# A nanobody interface on a bacterial bAvd-like domain-containing protein

The nanobody covers a helical surface of its target, a bacterial bAvd-like domain-containing protein. Aromatic and aliphatic side chains form a nonpolar patch there, accompanied by charged residues, most of them acidic. All structures and binding effects described here are computed predictions, and none is an experimental result.

Target sequence, possibly one domain of the protein: MNIKSSPKLSQIAIKIMSAYTYWSDLTRFIPKMRRYSLGIKIDTSFSDLIELISIAQFSTGERRVDALGRAITKNDVLKFLLYSLQELGGMEMKKFLDLSEKLEEIGQMLYGWKNQAQKQTAQMIK

Starting nanobody: QVQLVESGGGSVQAGGSLRLSCAASGVTDDIFSMGWFRQAPGKQREFVAAIKVRDGKTYYADSVKGRFTITRDNAKNTMYLQMDSLKPEDTAVYYCNAHAFGPPGRLRSYWGQGTQVTVSS

Co-folded model of the target and the binder:
């Protein structure tokens, strides 16, 4: 392969898919009154996170920084939505804690990538 | 910012008991759950028990149900794990964990340094 790939992007995408797969495997155990409301919102939020990472990968400069900022926000909101589902009895405590830790790691990686992208954008403008 | 300090680990013979403590300090007002995880050599960290701050509801891994009891002293911001009928397979480093609300829309997790529990045959 003659095209360089970003190791950090690959790792973030793998981690997001791992978390999304973990979530997807839980959806059949969510009570119906939560599954088609909060459950759909959570699922959409995972897919939105994937979309934002794709935009960040194919962008540079301020577009990349903006996409990463939006991804960090989506990731934080996702943790809160999962907390809410657990509080409403729609998710086991163990599963919530497992997912929350996966998203915490993803959040740290997104924050680091955003900082790197901000520094690179500042250097290019000069 | 939350700091967690575990204590009470040690060595005990199978069938014995230990009580672990986890003291939370710093900005503790927004902690909504506390819990214990453990990690045996060569294994992944696994869930042991958790307690909700608001209503005191407790949760246990299947492997410890009926033997371990998690409690919390709200006034001291301290959580306890009473471990009875200990087995050699309970040997691990036990980590205190807390989840807290942060700035709007954020959840943060915090971990202690861990305390060794060793159960000999």
């Amino acid at each position: 392969m003659n095209i360089k790939s970003s190791p950090k992007l690959s790792q973030i995408a793998i981690k997001i898919m791992s978390a999304y797969t973990y979530w997807s495997d839980l959806t059949r155990f969510i009570p119906k009154m939560r599954r088609y409301s909060l459950g759909i919102k959570i699922d959409t939020s995972f897919s939105d996170l994937i979309e934002l990472i794709s935009i960040a990968q194919f962008s540079t400069g301020e577009r990349r920084v903006d996409a990463l900022g939006r991804a960090i926000t989506k990731n934080d909101v996702l943790k809160f939505l999962l907390y809410s589902l657990q509080e409403l009895g729609g998710m086991e405590m163990k599963k919530f804690l497992d997912l929350s830790e996966k998203l915490e790691e993803i959040g740290q990686m997104l924050y680091g990538w955003k900082n790197q992208a901000q520094k690179q954008t500042a250097q290019m403008i000069k | 910012q939350v700091q967690l300090v575990e204590s009470g680990g040690g060595s005990v013979q199978a069938g014995g008991s230990l009580r672990l403590s986890c003291a939370a300090s710093g900005v503790t007002d927004d902690i909504f759950s506390m819990g214990w995880f453990r990690q045996a050599p060569g294994k992944q960290r696994e869930f042991v028990a958790a307690i909700k701050v608001r209503d005191g509801k407790t949760y246990y891994a299947d492997s410890v149900k009926g033997r371990f009891t998690i409690t919390r002293d709200n006034a001291k911001n301290t959580m306890y794990l009473q471990m009875d009928s200990l087995k050699p397979e309970d040997t691990a480093v036990y980590y205190c964990n807390a989840h807290a609300f942060g700035p709007p829309g954020r959840l943060r997790s915090y971990w202690g340094q861990g305390t060794q529990v060793t159960v000999s045959s």

Residues are numbered sequentially along each chain, not by an antibody scheme. In the starting complex, CDR1, CDR2 and the framework cover target Tyr83, Met93, Phe96 and Leu97, while CDR3 reaches from target Asp76 and Phe80 to Glu101 and Glu104. Each step mutates the best design so far and is compared with it.

## The aromatic patch and the surface around target Met93

Step 1, F101L in CDR3, is disfavored by the calculation and is not kept. Leucine meets target Phe80 and Tyr83 as the phenylalanine does, while binder Ala50 loses contact with target Met93. A branched aliphatic side chain may cover these rings less well than an aromatic one.

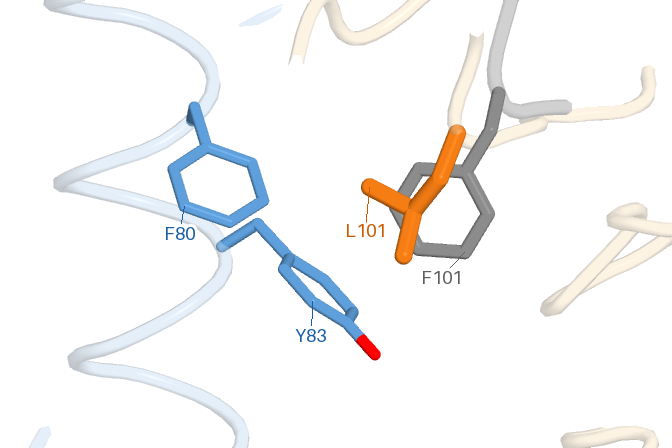
F101L beside target Phe80 and Tyr83, with the old side chain in gray, the new one in orange and target residues in blue. Here and below, any dashes link polar atoms that lie close in one sampled model; only those that persist from model to model count as bonds in the text.

In step 2, the calculation favors S33I in CDR1, and the mutation is carried forward. Serine only grazes target Met93 and Leu97, whereas isoleucine settles against Tyr83, Met93 and Phe96. Binder Phe32 gives up its own contact with Phe96. The gain probably comes from filling a nonpolar space that the small, polar serine leaves open.

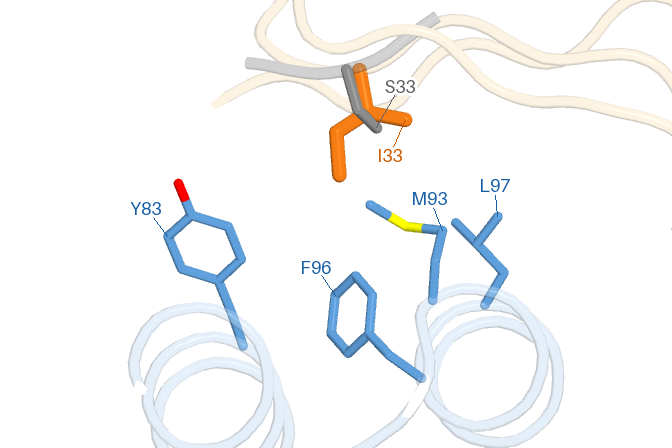
S33I with target Tyr83, Met93, Phe96 and Leu97.

Step 3 introduces Y59D in CDR2, with little predicted effect. Aspartate retains the contact with target Met93 and adds a hydrogen bond to the Lys94 backbone, but brings its negative charge close to target Glu92. Binder Phe32 and Ile33 gain contacts with target Phe96 and Leu97, respectively. Repulsion may offset these gains, and Tyr59 stays.

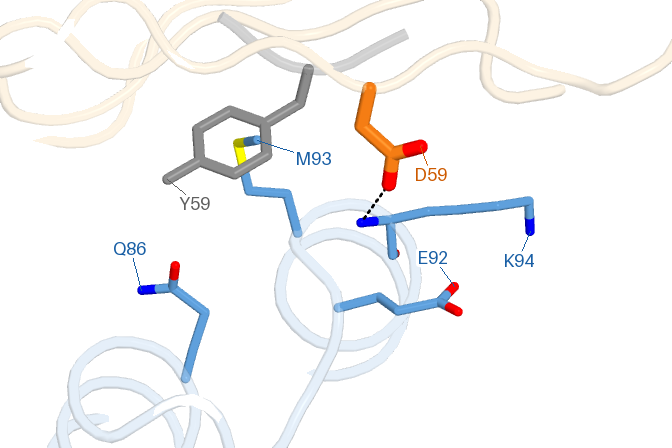
Y59D with target Gln86, Glu92, Met93 and Lys94.

The CDR1 and CDR3 pair I33V+R108K, step 4, is neither favored nor disfavored and is set aside. The shorter valine holds target Met93 but no longer rests against Tyr83 or Phe96, and lysine preserves the arginine's salt bridge to target Glu104. Binder Phe32 regains Phe96, perhaps compensating, while binder Lys52 loses its hydrogen bond to target Gln86. These conservative changes appear tolerable together.

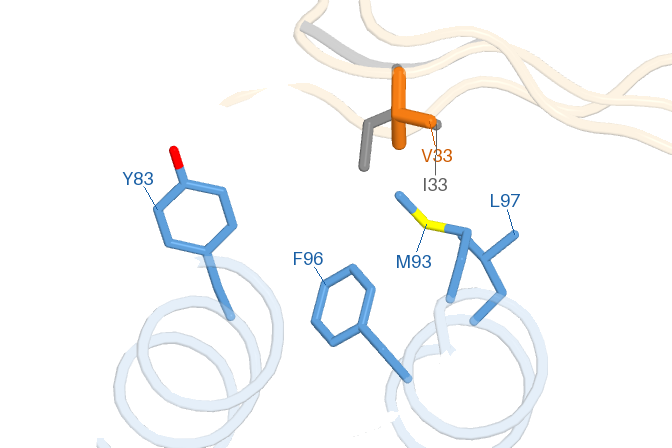
I33V with target Tyr83, Met93, Phe96 and Leu97.

A50S in CDR2 leaves the prediction about level in step 5 and is not adopted. Alanine and serine both merely brush target Met93 and Leu97, and the added hydroxyl finds no partner on the target.

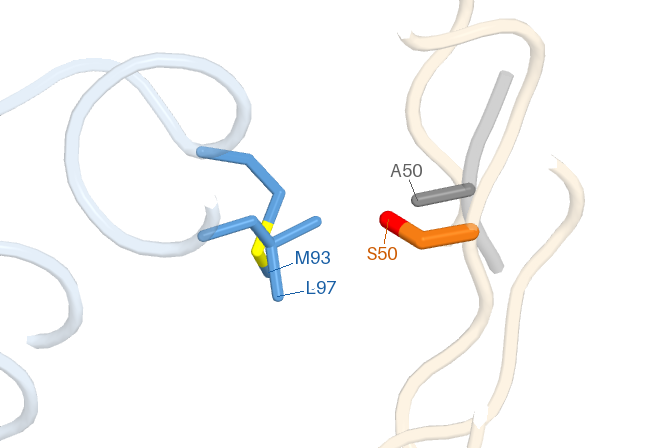
A50S near target Met93 and Leu97.

## CDR3 and CDR1 along the target helices

Step 6 places S109Y in CDR3, and the calculation disfavors it. The serine's hydrogen bond to target Glu101 gives way to a ring lying against Glu101 and Glu104. Binder Trp111 also loses its hydrogen bond to Glu101, and binder Arg108 its salt bridge to Glu104. A new salt bridge from binder Arg45 to Glu101 and a contact between binder His99 and target Ser100 apparently do not make up for the disturbed polar network. Ser109 is retained.

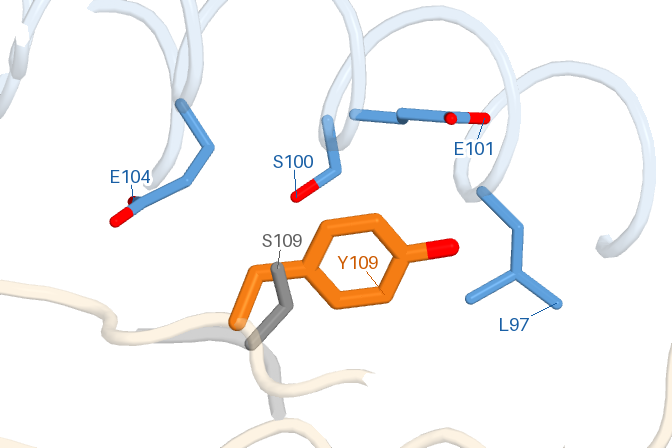
S109Y with target Leu97, Ser100, Glu101 and Glu104.

F101Y+L107I, both in CDR3, is favored by the calculation in step 7 and joins S33I in the best design so far. In the preceding design Phe101 only skims target Tyr83, whereas Tyr101 rests on Phe80. Ile107 behaves like the leucine, lying against target Lys79 and Phe80 and hydrogen bonding to Lys79 through its backbone. Better coverage of Phe80 is a plausible explanation, but neither mutation can be credited alone.

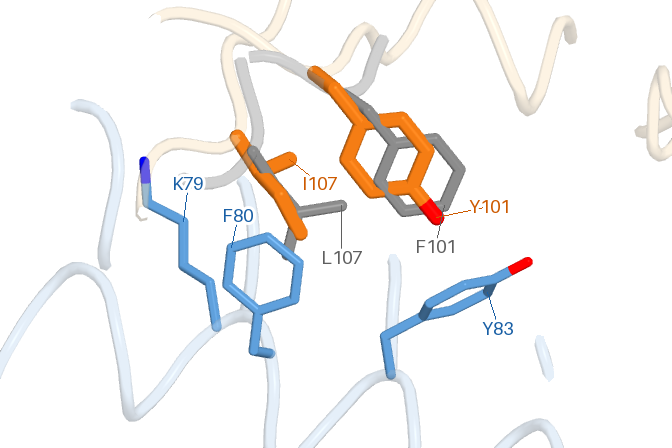
F101Y+L107I with target Lys79, Phe80 and Tyr83.

Step 8 combines CDR1 and CDR3 mutations, I33F+G105L, and is strongly disfavored. Phe33 touches target Met93 and Leu97 but lacks the isoleucine's contacts with Tyr83 and Phe96. Leu105 leans on target Phe80, which the glycine hardly reaches. Binder Ile107 trades its packing against target Lys79 for Tyr83, and the polar links from binder Arg108 to target Glu104 and from binder Ser109 to target Glu101 disappear. The added bulk may shift how the nanobody sits, although the share of each mutation is unknown. Both are discarded.

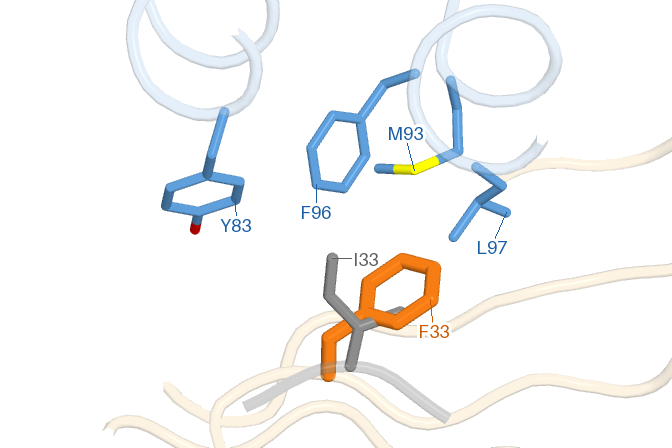
I33F with target Tyr83, Met93, Phe96 and Leu97.

With G105F alone, in step 9, the calculation shows no clear preference. Glycine lightly touches target Asp76, Val77 and Phe80, and the much larger phenylalanine still only grazes Asp76 and Phe80. The position seems to accept a ring without making use of it, and Gly105 remains.

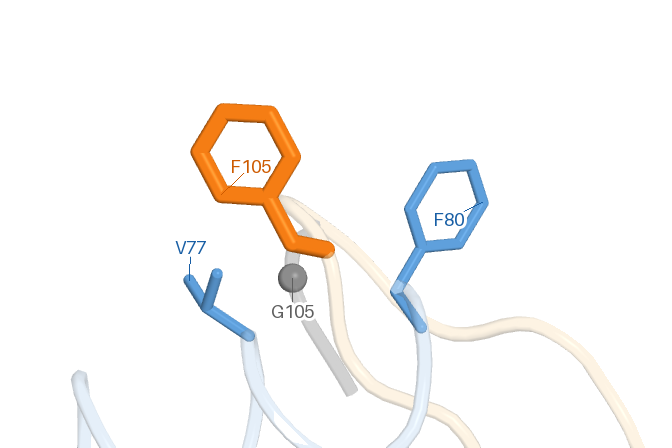
G105F near target Val77 and Phe80.

The calculation disfavors step 10, N97T+S109Q, toward the two ends of CDR3, and neither mutation is kept. Threonine loses the asparagine's faint contact with target Leu97. Gln109 hydrogen bonds to the backbone of target Glu101 and lacks the serine's contact with Glu104. As with S109Y, binder Arg45 gains a salt bridge to Glu101 while Trp111 loses its hydrogen bond there. This resemblance suggests a role for position 109 without excluding one for N97T.

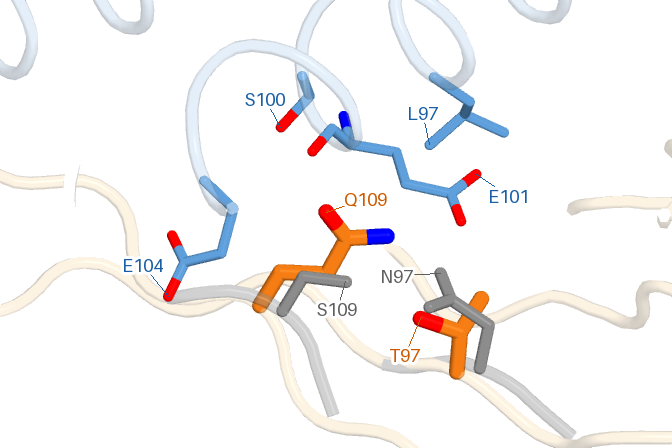
N97T+S109Q with target Leu97, Ser100, Glu101 and Glu104.

R108M, the neighboring CDR3 mutation of step 11, is disfavored and dropped. Uncharged methionine cannot replace the salt bridge to target Glu104 and makes no lasting contact with the target. Binder Ser109 also loses its hydrogen bond to target Glu101, and Ile107 again shifts its packing from target Lys79 to Tyr83. Given the tolerance of lysine in step 4, positive charge here probably helps position the loop.

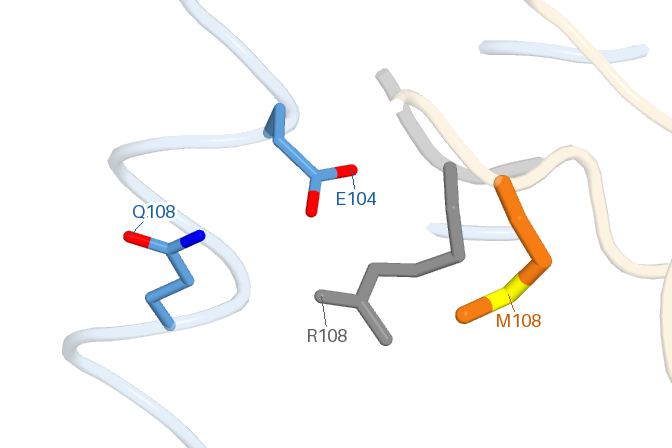
R108M near target Glu104 and Gln108.

## CDR2 and CDR1 over target Met93 and Tyr83

In step 12, Y59V in CDR2 is heavily disfavored by the calculation, so the tyrosine stays. Valine still contacts target Met93, but binder Ile33 parts from target Tyr83, binder Phe37 from target Leu97, and the Arg108 salt bridge to target Glu104 breaks. Binder Tyr101 gains packing and a hydrogen bond with Tyr83, and Arg45 pairs with target Glu101. Since aspartate is tolerated here, loss of the ring alone is an insufficient explanation. Valine branches close to the backbone and cannot form the aspartate's side-chain hydrogen bond, and either feature may alter the nanobody's seating.

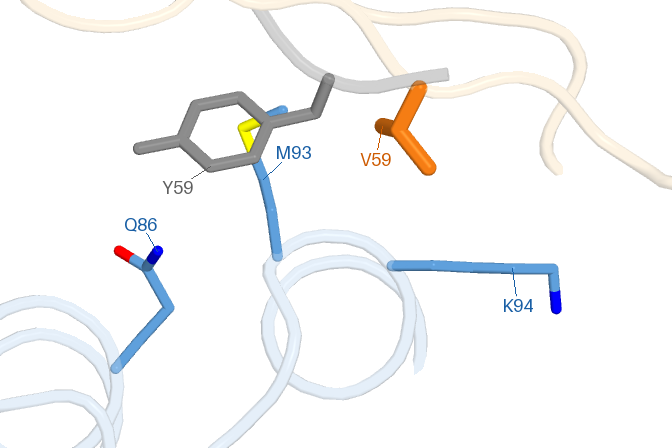
Y59V with target Gln86, Met93 and Lys94.

Step 13, F32L in CDR1, is essentially neutral and is not carried forward. Leucine lies against target Tyr83 as phenylalanine does, suggesting that this contact does not require a ring. Elsewhere, binder Ile107 exchanges packing with target Lys79 for Tyr83, and binder Arg108 adds close contact with target Glu104.

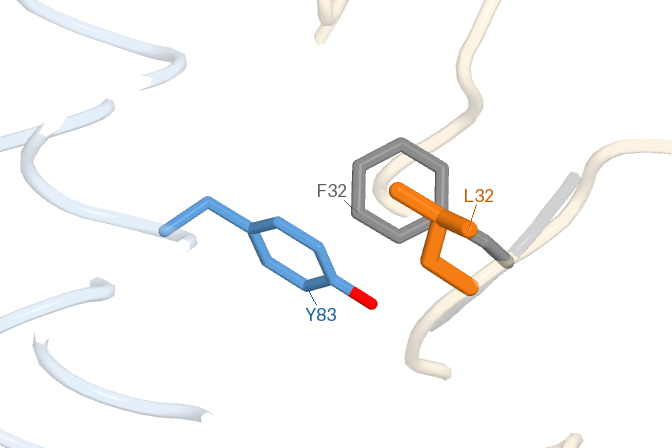
F32L beside target Tyr83.

## The base and tip of CDR3

Step 14 makes H99R+S109N at the base of the loop, a pair that the calculation disfavors. Arg99 keeps the histidine's contact with target Leu97 and hydrogen bond to Ser100, and adds a hydrogen bond to the Leu97 backbone. Asn109 stays against target Glu104 but loses the serine's hydrogen bond to Glu101. Binder Trp111 again loses its bond to Glu101 as Arg45 gains a salt bridge. This exchange accompanies every larger residue tried at position 109, though H99R may also contribute to the outcome. Neither mutation is retained.

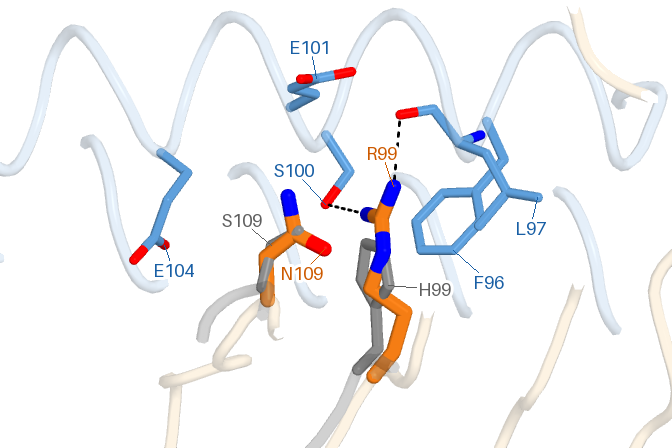
H99R+S109N with target Phe96, Leu97, Ser100, Glu101 and Glu104.

P104G, in the middle of CDR3, is favored in step 15 and is adopted. Neither proline nor glycine touches the target consistently, so the contacts do not explain the result. Glycine may allow a loop conformation that the rigid proline restricts.

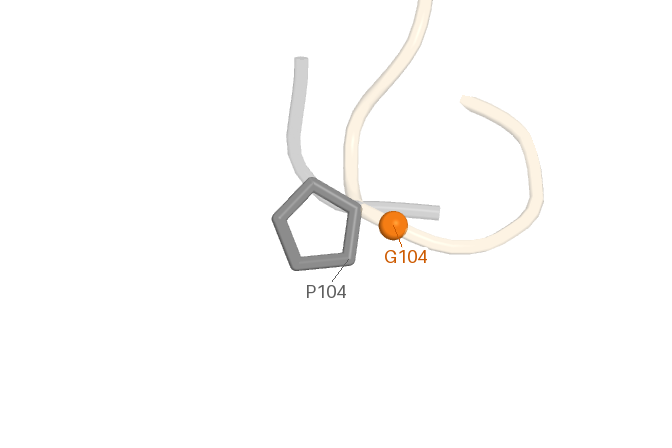
P104G, with no target residue close enough to be drawn.

## The interface as a whole

The best design overall carries S33I+F101Y+P104G+L107I. The calculation favors it over the starting nanobody by a large margin and predicts its interface with confidence.

Final nanobody: QVQLVESGGGSVQAGGSLRLSCAASGVTDDIFIMGWFRQAPGKQREFVAAIKVRDGKTYYADSVKGRFTITRDNAKNTMYLQMDSLKPEDTAVYYCNAHAYGPGGRIRSYWGQGTQVTVSS

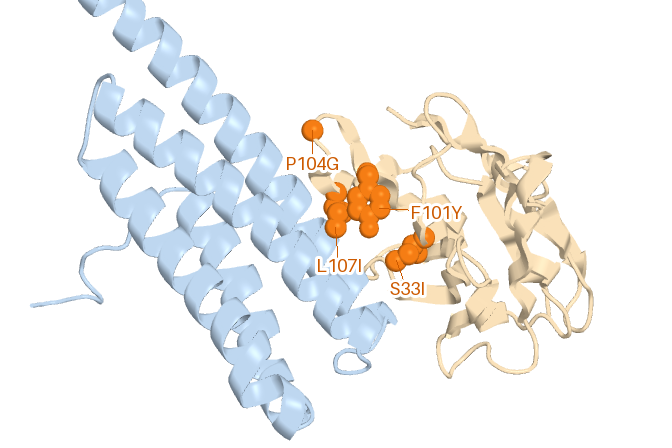
The whole final complex, with the target in pale blue, the binder in pale orange and side chains that differ from the start as orange spheres.

The predictions favor a binder that covers the target's nonpolar patch while keeping its polar links to the acidic residues. Binder position 33 suits a medium-sized aliphatic side chain, with isoleucine fitting against target Tyr83, Met93 and Phe96. Binder Tyr101 and Ile107 are favored as a pair over target Phe80, and glycine is preferred to proline at binder position 104. On the acidic side, the predictions favor a positive charge at binder position 108 for target Glu104, and a small serine at 109 that bonds to target Glu101 alongside binder Trp111.

Binder Phe37 and Phe47 cover target Leu97, and binder Lys52 and Arg106 pair with target Glu87 and Asp76, respectively, but no step tests these positions. The substitutions F32L, A50S, Y59D and G105F are tolerated without predicted benefit. The predictions argue against leucine at binder position 101, removal of the charge at 108 and larger side chains at 109, and most strongly against valine at 59 and the bulky combination I33F+G105L.